An arginine on a helix is the feature to notice here. It sits in the middle of the site, positively charged, with small apolar residues on one side and polar loop residues on the other. The target is the Protein VAC14 homolog from a flowering plant (Mesangiospermae), possibly just one domain of it, and the binder is a nanobody. VAC14 is best known as a scaffold for the enzyme complex that makes the lipid PI(3,5)P2. All structures and binding effects below are computed from models; none has been tested at the bench.

Target sequence: MADALSVIPAAVLRNLSDKLYEKRKNAALEVEGIVKQLAAAGDHDKITAVIKLLTTEFTYSPQSNHRKGGLIGLAAATVGLTTEAAQHLEVSFCI

Starting nanobody: QVQLVESGGGLVQPGRSLRLSCAASGYTVSGYSNAWYRQAPGKQRELVASIYPRGTTAYADSVKGRFTISRDNGKNTVYLQMNSLKPEDTAVYYCNVDDDDYWGQGTQVTVSS

Modelled complex:
């Protein structure tokens, strides 16, 4: 739980639940980049901690903007993970 | 009607501590994310600390290890414990609830010799 807070800045988490879509979107893009870096580094424990934070405090929040932020944040995390995997597949098929 | 009233600011010497309080009415603090922001003269307002409904806390890098956000659900109050205060912490401190426009009037913290 506390490990996710070592990689996601507090301001990014605050913006992820903002009432303005533009701020939630920009925060989710930051999450995508962070997860991509963690995936490239093989830091599975921190990726798991990020997903757990997004699910518990955002996606399952009683507040609507937190739920919206959690869903877009989890989608962004998935893109960060699959972008790293897709790069491996593309390199394998180029030859 | 949501109201947030900050208190506990003052003039203190470097290295000392203060505890800020944000008395909330019109909502239940445990159901929302609550935050402390600060604004120094000539600077933009910045996030200091936040607390989420399930108790997760997050801090700006400049205050990690020195400041602690907490809440007392029985008093419907959010706190900021500020230890090891530095002159750079001098600002008006505001509490805020969730992503709404609800802000307190602020409480001045001045850290000076």
């Amino acid at each position: 739980m506390a490990d996710a807070l070592s990689v996601i800045p507090a301001a990014v988490l605050r913006n992820l639940s903002d009432k303005l879509y533009e701020k939630r979107k920009n925060a989710a893009l930051e999450v995508e980049g962070i997860v991509k870096q963690l995936a490239a580094a093989g830091d599975h424990d921190k990726i798991t901690a990020v997903i757990k934070l997004l699910t518990t405090e955002f996606t399952y929040s009683p507040q609507s903007n937190h739920r919206k932020g959690g869903l877009i944040g989890l989608a962004a995390a998935t893109v960060g993970l699959t972008t790293e995997a897709a790069q491996h597949l593309e390199v394998s098929f180029c030859i | 009607q949501v109201q947030l009233v900050e208190s506990g600011g003052g003039l203190v010497q470097p290295g000392r501590s203060l505890r800020l309080s944000c008395a909330a009415s019109g909502y239940t603090v445990s159901g929302y994310s609550n935050a402390w922001y600060r604004q120094a003269p000539g600077k933009q307002r910045e996030l200091v600390a936040s607390i989420y409904p399930r108790g997760t806390t997050a801090y700006a890098d400049s205050v990690k290890g020195r400041f602690t956000i907490s809440r007392d659900n029985g008093k419907n109050t959010v706190y900021l414990q500020m230890n090891s205060l530095k002159p750079e912490d001098t600002a008006v401190y505001y509490c805020n609830v969730d992503d709404d426009d609800y802000w307190g009037q602020g409480t001045q913290v001045t850290v000076s010799s």

Numbering is sequential along each chain, so it won't match the usual antibody schemes.

That arginine is the target's Arg14. In the starting model, the binder's Ser33 (CDR1), Tyr37 (framework) and Asn96 (CDR3) all hydrogen-bond to it, and framework Leu47 packs on it and on the target's Ala10 and Ala11. CDR2 covers a second patch, made of the target's Leu53, Thr56, Glu57 and Phe58. CDR1 reaches the target's Gln63 loop, and CDR3's Asp101 forms a salt bridge with the target's Lys19. Mutants are made one after another on the baseline, which changes only when a mutant is predicted to beat it.

Computationally, the binder carrying threonine 56 to serine binds far less favorably than the baseline. Thr56, in CDR2, packs on the target's Leu5, Leu53 and Glu57, and hydrogen-bonds to Glu57 through both backbone and side chain. The model can't place Ser56 reliably. Serine keeps the hydroxyl but drops a methyl, so lost apolar contact with the leucines is a plausible cause, though the size of the drop is more than the contacts explain.

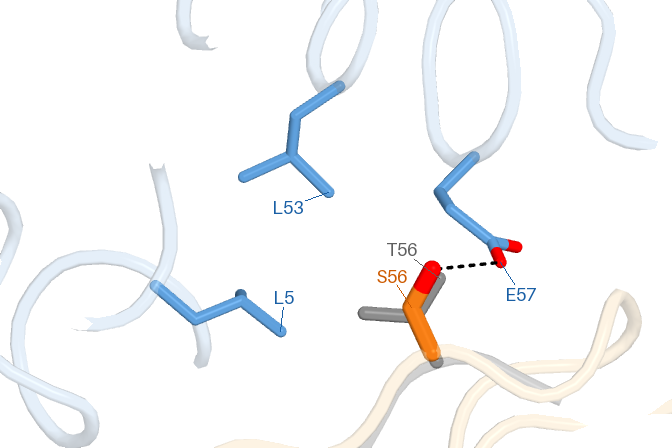
The target bound by the threonine 56 to serine variant, with the old side chain in gray, the new one in orange, and the target's Leu5, Leu53 and Glu57 in blue. Only one of the repeated predictions is pictured each time, with dashes for its possible hydrogen bonds; the text counts only contacts that most of the models share.

The predicted affinity conferred by arginine 54 to asparagine plus glycine 55 to tyrosine trails that of the baseline by a wide margin. Both residues are in CDR2. Arg54's side chain hydrogen-bonds to the backbone of the target's Thr56 and Tyr60 and packs on Thr56 and Glu57, while the backbones of Arg54 and Gly55 each hydrogen-bond to Glu57. Neither replacement settles into a dependable position. Tyrosine is far bulkier than glycine and may crowd the site, but this mutant alone can't apportion the damage.

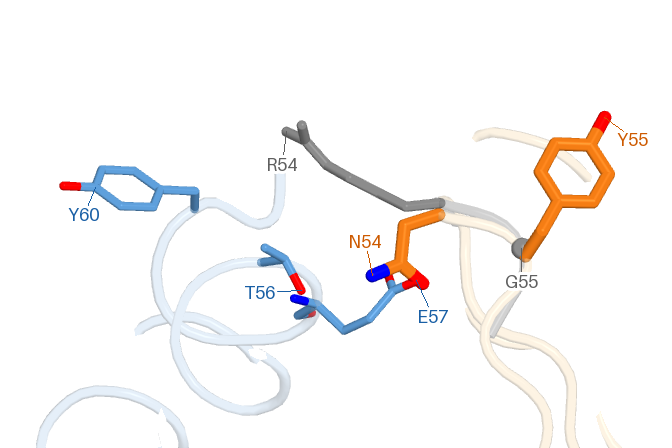
The target bound by the arginine 54 to asparagine, glycine 55 to tyrosine variant, laid onto the earlier design's pose, with the target's Thr56, Glu57 and Tyr60 drawn.

Arginine 54 to asparagine is evaluated by itself for its effect on binding to the target, and the computed call is strongly unfavorable. The contacts at stake are Arg54's, as just described, and Asn54 has no trustworthy placement to compare. Asparagine is shorter and uncharged, so it probably can't replace arginine's reach. This mutation is enough for a large predicted loss without Tyr55, whose own effect stays unknown.

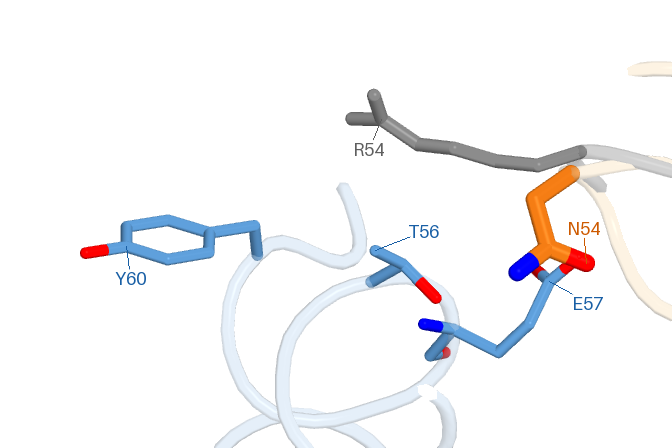
The target bound by the arginine 54 to asparagine variant, laid onto the earlier design's pose, with the target's Thr56, Glu57 and Tyr60 drawn.

Carrying alanine 58 to glutamate and aspartate 99 to tyrosine, the binder is predicted to bind much worse than the baseline. Ala58 (CDR2) packs on the target's Ala10, and Asp99 (CDR3) makes only slight contact with the target's Asp18. Neither new side chain is placed with confidence. A charged glutamate looks like a poor partner for small, apolar Ala10, but the two mutations aren't separated.

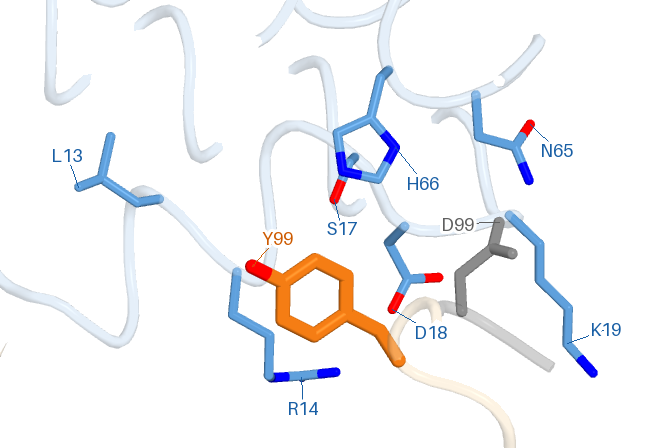
The target bound by the variant with aspartate 99 to tyrosine, with the target's Leu13, Arg14, Ser17, Asp18, Lys19, Asn65 and His66 drawn.

Computationally, the binder carrying glycine 31 to asparagine, asparagine 34 to serine and aspartate 98 to glutamate binds less favorably than the baseline. In CDR1, Gly31's backbone hydrogen-bonds to the target's Gln63 and Asn34 just grazes Arg14. In CDR3, Asp98 lies lightly against the target's Arg14, Gln63 and His66. The replacements have no reliable positions. All three change side-chain size, which may disturb the fit, but nothing shows which one matters.

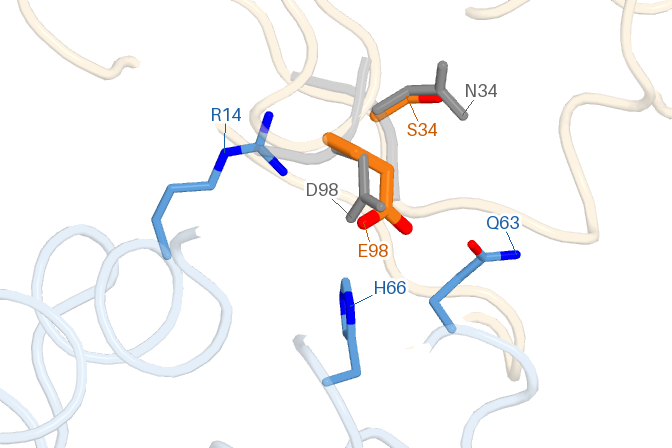
The target bound by the variant with asparagine 34 to serine and aspartate 98 to glutamate, with the target's Arg14, Gln63 and His66 drawn.

The predicted affinity conferred by glycine 55 to asparagine, asparagine 96 to glutamate and aspartate 101 to glutamine exceeds that of the baseline. In CDR3, Asn96's hydrogen bond to the target's Arg14 becomes a salt bridge from Glu96. There are costs: Gln101 loses the salt bridge to the target's Lys19, Asn55 keeps only slight contact with Glu57, Gly31 loses its hydrogen bond to Gln63, and Leu47 no longer packs on Ala11. Opposite charges meeting at Arg14 are the likeliest benefit, though the three are never split. All three carry forward.

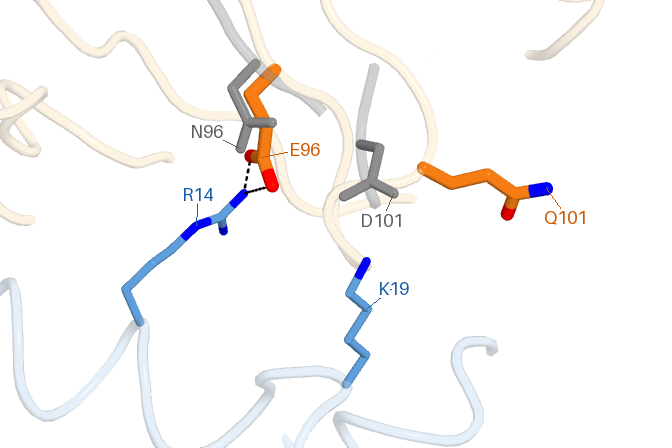
The target bound by the variant with asparagine 96 to glutamate and aspartate 101 to glutamine, with the target's Arg14 and Lys19 drawn.

Tyrosine 52 to tryptophan plus aspartate 100 to glutamate is evaluated for its effect on binding to the target, and the computed call is strongly unfavorable. Tyr52 (CDR2) packs on the target's Glu57, Phe58 and His66; Asp100 (CDR3) lightly meets Lys19. The model is unsure where either new residue goes. Tryptophan is aromatic too but larger, so it may not fit the space, with glutamate's share unresolved.

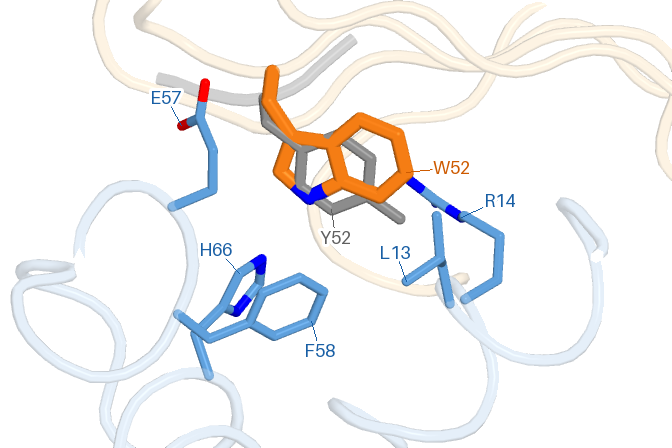
The target bound by the variant with tyrosine 52 to tryptophan, with the target's Leu13, Arg14, Glu57, Phe58 and His66 drawn.

Carrying tyrosine 52 to phenylalanine, the binder is predicted to bind worse than the baseline. Phe52 still packs on the target's Glu57 and Phe58, but trades His66 for Leu13. Ser33 and Asp98 gain hydrogen bonds to Gln63, and Asp99 gains one to His66, while the binder's Thr56 stops packing on Leu53. Only a hydroxyl is removed, so its polarity probably counts, yet the contacts don't clearly account for the loss.

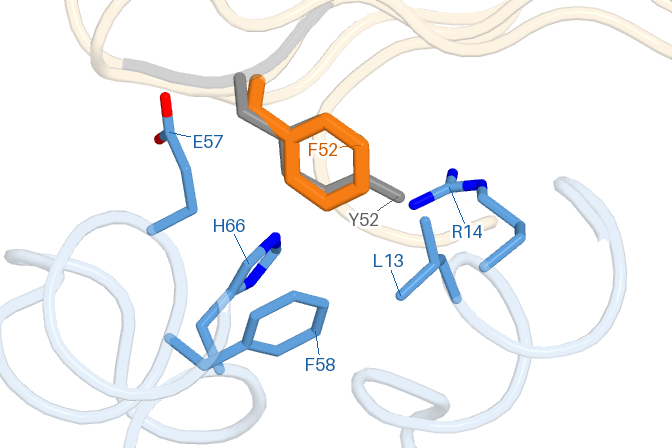
The target bound by the tyrosine 52 to phenylalanine variant, with the target's Leu13, Arg14, Glu57, Phe58 and His66 drawn.

Computationally, the binder carrying tyrosine 32 to arginine binds more favorably than the baseline. This CDR1 residue packs on the target's Gln63 before and after. Elsewhere, Tyr52's side chain picks up a hydrogen bond to the backbone of Arg14 and Asp98 gains one to Gln63, while Arg54 stops packing on Glu57. A polar side chain may simply suit polar Gln63 better than an aromatic ring. Arg32 joins the baseline.

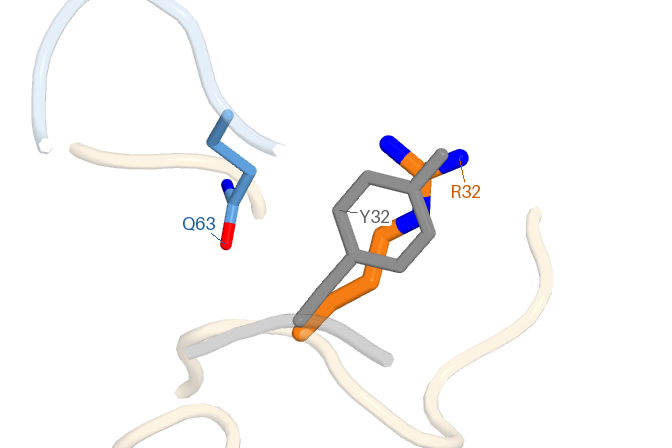
The target bound by the tyrosine 32 to arginine variant, with the target's Gln63 drawn.

The predicted affinity conferred by glycine 31 to isoleucine plus serine 33 to glycine trails that of the baseline. Both are in CDR1. Ile31 gains packing on the target's Pro62 and a backbone hydrogen bond to Gln63. Gly33, though, keeps only faint contact with Arg14 and His66, where Ser33 hydrogen-bonds to Arg14 and Gln63 and packs on His66. Arg32, Pro53 and Arg54 gain contacts, and Asp98 loses its hydrogen bond to Gln63. Losing serine's hydroxyl near Arg14 may outweigh the gains, but the pair stays unseparated.

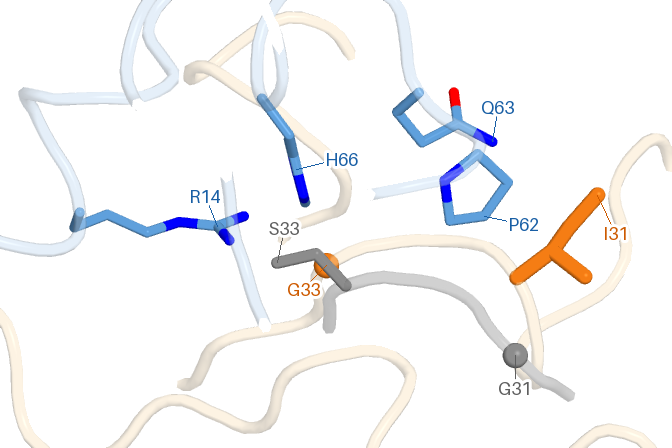
The target bound by the glycine 31 to isoleucine, serine 33 to glycine variant, with the target's Arg14, Pro62, Gln63 and His66 drawn.

Tyrosine 52 to phenylalanine, now on the Arg32 baseline, is evaluated for its effect on binding to the target, and the computed call is again unfavorable. Here the loss is easier to read: Tyr52's side chain hydrogen-bonds to the backbone of the target's Arg14, and phenylalanine, without a hydroxyl, can't. Phe52 adds packing on Leu13 and keeps Glu57 and Phe58, while the binder's Thr56 loses Leu53.

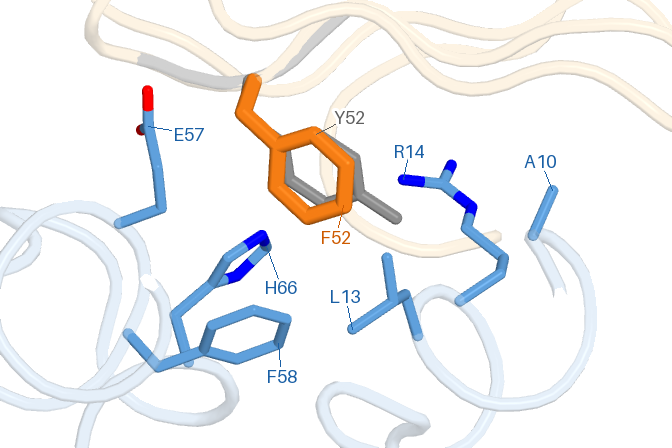
The target bound by the tyrosine 52 to phenylalanine variant, with the target's Ala10, Leu13, Arg14, Glu57, Phe58 and His66 drawn.

Carrying asparagine 34 to aspartate, tyrosine 52 to phenylalanine and proline 53 to serine, the binder is predicted to bind worse than the baseline. Asp34 grazes the target's Arg14 just as Asn34 does. Ser53 gains backbone and side-chain hydrogen bonds to Glu57, where Pro53 has only light contacts. Phe52 shows the same trade as before. Its missing hydroxyl probably contributes, since that mutation is unfavorable alone, and the new hydrogen bonds don't make up the difference.

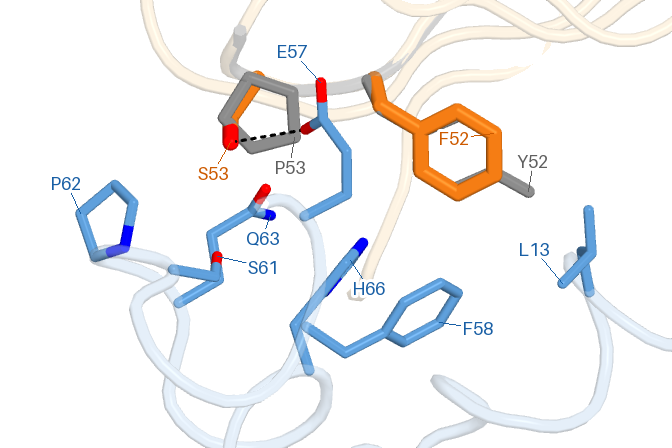
The target bound by the variant with tyrosine 52 to phenylalanine and proline 53 to serine, with the target's Leu13, Glu57, Phe58, Ser61, Pro62, Gln63 and His66 drawn.

Computationally, the binder carrying tyrosine 52 to serine binds far less favorably than the baseline. Serine has a hydroxyl but no ring, and the model finds no settled position for it. The likely problem is the lost aromatic surface against the target's Phe58 and Glu57.

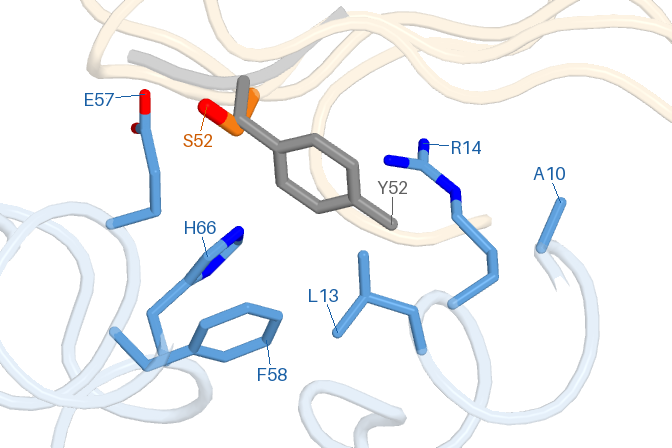
The target bound by the tyrosine 52 to serine variant, laid onto the earlier design's pose, with the target's Ala10, Leu13, Arg14, Glu57, Phe58 and His66 drawn.

The predicted affinity conferred by threonine 57 to isoleucine roughly equals that of the baseline. This CDR2 residue makes only marginal contact with the target's Leu5, and isoleucine does the same. Ser50 gains packing on Arg14 and Asn55 regains a backbone hydrogen bond to Glu57, without a visible payoff. With so little contact here, side-chain polarity probably matters little. The baseline keeps Thr57.

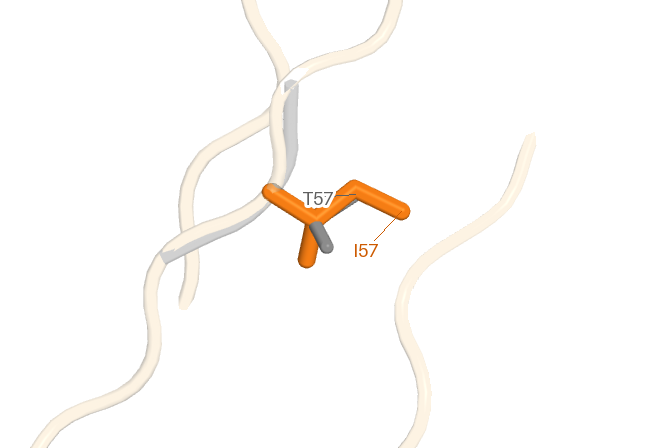
The target bound by the threonine 57 to isoleucine variant, with no target residue close enough to be drawn.

Tyrosine 52 to asparagine, threonine 57 to lysine and glutamate 96 to aspartate are evaluated together for their effect on binding to the target, and the computed call is strongly unfavorable. They put at risk Tyr52's packing and hydrogen bond, and Glu96's salt bridge with the target's Arg14. None of the new residues is confidently positioned. Asparagine, like serine, has no ring, which may be part of the trouble, but the shares can't be divided.

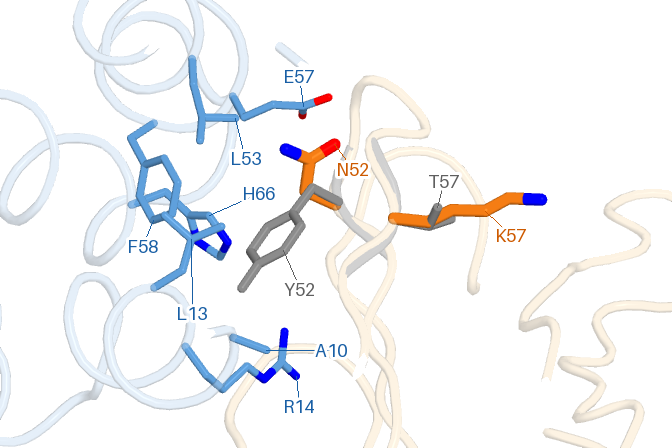
The target bound by the variant with tyrosine 52 to asparagine and threonine 57 to lysine, laid onto the earlier design's pose, with the target's Ala10, Leu13, Arg14, Leu53, Glu57, Phe58 and His66 drawn.

Carrying arginine 54 to serine, the binder is predicted to bind worse than the baseline. Ser54 keeps the backbone hydrogen bond to the target's Glu57 and adds one from its side chain, but loses those to the backbone of the target's Thr56 and Tyr60. Nearby, Tyr52 loses its hydrogen bond to Arg14's backbone, and the binder's Thr56 loses packing on Leu53 and a backbone hydrogen bond to Glu57. Serine is probably too short to do arginine's job.

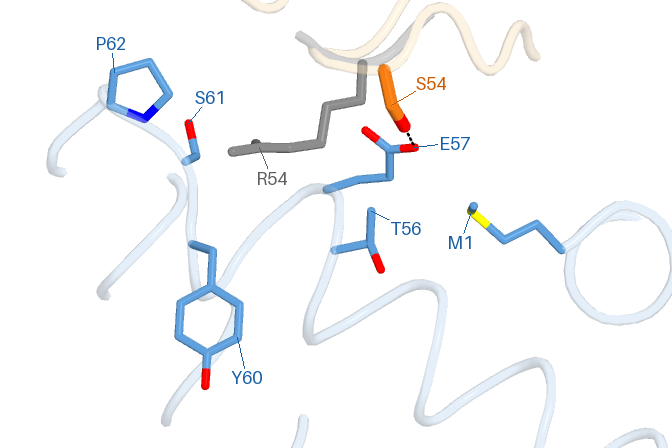
The target bound by the arginine 54 to serine variant, with the target's Met1, Thr56, Glu57, Tyr60, Ser61 and Pro62 drawn.

Computationally, the binder carrying arginine 32 to asparagine and aspartate 99 to threonine binds more favorably than the baseline. Asn32 keeps packing on the target's Gln63 and adds a hydrogen bond to it. Asp99 gives up a salt bridge with Arg14 and its contacts with His66; Thr99 hydrogen-bonds to Arg14 and Ser17 and packs on both and on Asp18. Ala35 gains packing on Arg14, Arg54 regains Glu57 but loses its hydrogen bond to the target's Thr56, and Asp98 now packs on Gln63 instead of hydrogen-bonding. Removing a negative charge near Asp18 may help, but the two mutations are untested apart. Both enter the baseline.

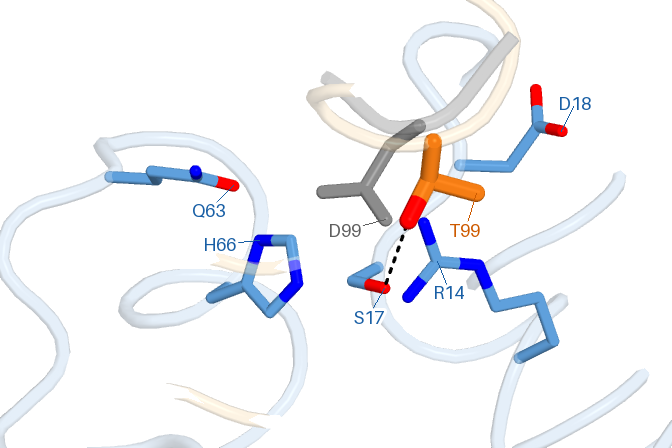
The target bound by the variant with aspartate 99 to threonine, with the target's Arg14, Ser17, Asp18, Gln63 and His66 drawn.

The predicted affinity conferred by tyrosine 52 to lysine trails that of the baseline by a wide margin. Tyr52 now packs on the target's Leu13, Glu57, Phe58 and His66, and Lys52 can't be placed reliably. A positive charge near Glu57 might sound attractive, but lysine has no aromatic ring, and that probably costs more.

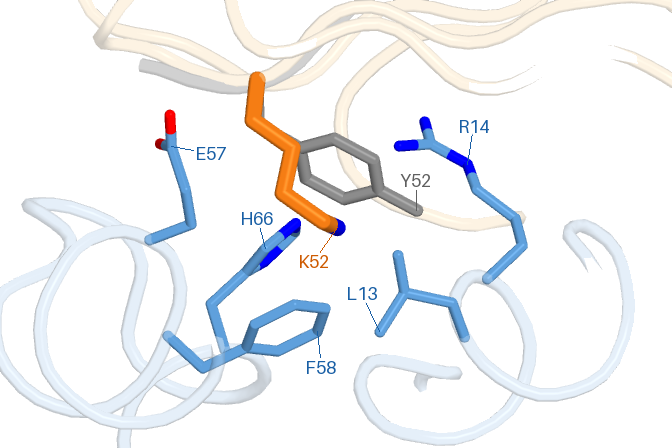
The target bound by the tyrosine 52 to lysine variant, laid onto the earlier design's pose, with the target's Leu13, Arg14, Glu57, Phe58 and His66 drawn.

The best design overall is therefore the baseline with Asn32, Asn55, Glu96, Thr99 and Gln101. It is predicted to bind far better than the starting nanobody, with moderate confidence in its modeled interface.

Final nanobody: QVQLVESGGGLVQPGRSLRLSCAASGYTVSGNSNAWYRQAPGKQRELVASIYPRNTTAYADSVKGRFTISRDNGKNTVYLQMNSLKPEDTAVYYCEVDTDQYWGQGTQVTVSS

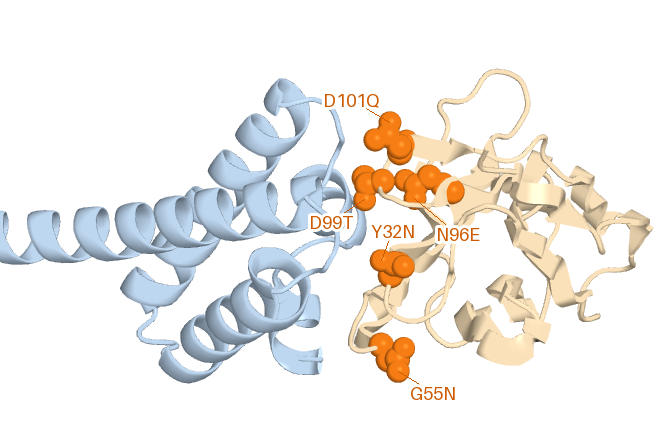
The whole final complex, with the target in pale blue, the binder in pale orange, and the side chains that differ from the start as orange spheres.

So what does this target want? Above all, the predictions favor tyrosine at binder position 52, with both its ring and its hydroxyl. Phenylalanine is worse on two baselines, serine and lysine are much worse, and the mutants containing tryptophan or asparagine fail badly too. At 54 they favor a long, positively charged arginine that reaches the backbone of the target's Thr56 and Tyr60; asparagine and serine both fall short. At 56 they favor threonine, since even serine is costly.

Around the target's Arg14, a negative charge at 96 looks useful, and glutamate is the version to keep, though its benefit is never isolated. Ser33 is worth leaving alone, with the caveat that its only replacement came alongside another change. Facing Gln63, position 32 favors polar over aromatic: arginine beats tyrosine by itself, and asparagine does well together with Thr99. At 99, small and polar threonine looks better than aspartate, again only as part of that pair.

What to avoid is trimming Tyr52, Arg54 or Thr56, and probably placing a charge against Ala10 from position 58. Position 57 tolerates isoleucine and offers little to gain. The roles of Asn55 and Gln101 remain open, because they arrived with Glu96 and show little contact of their own. A gained hydrogen bond is also no guarantee: several mutants here add one and are still predicted to bind worse.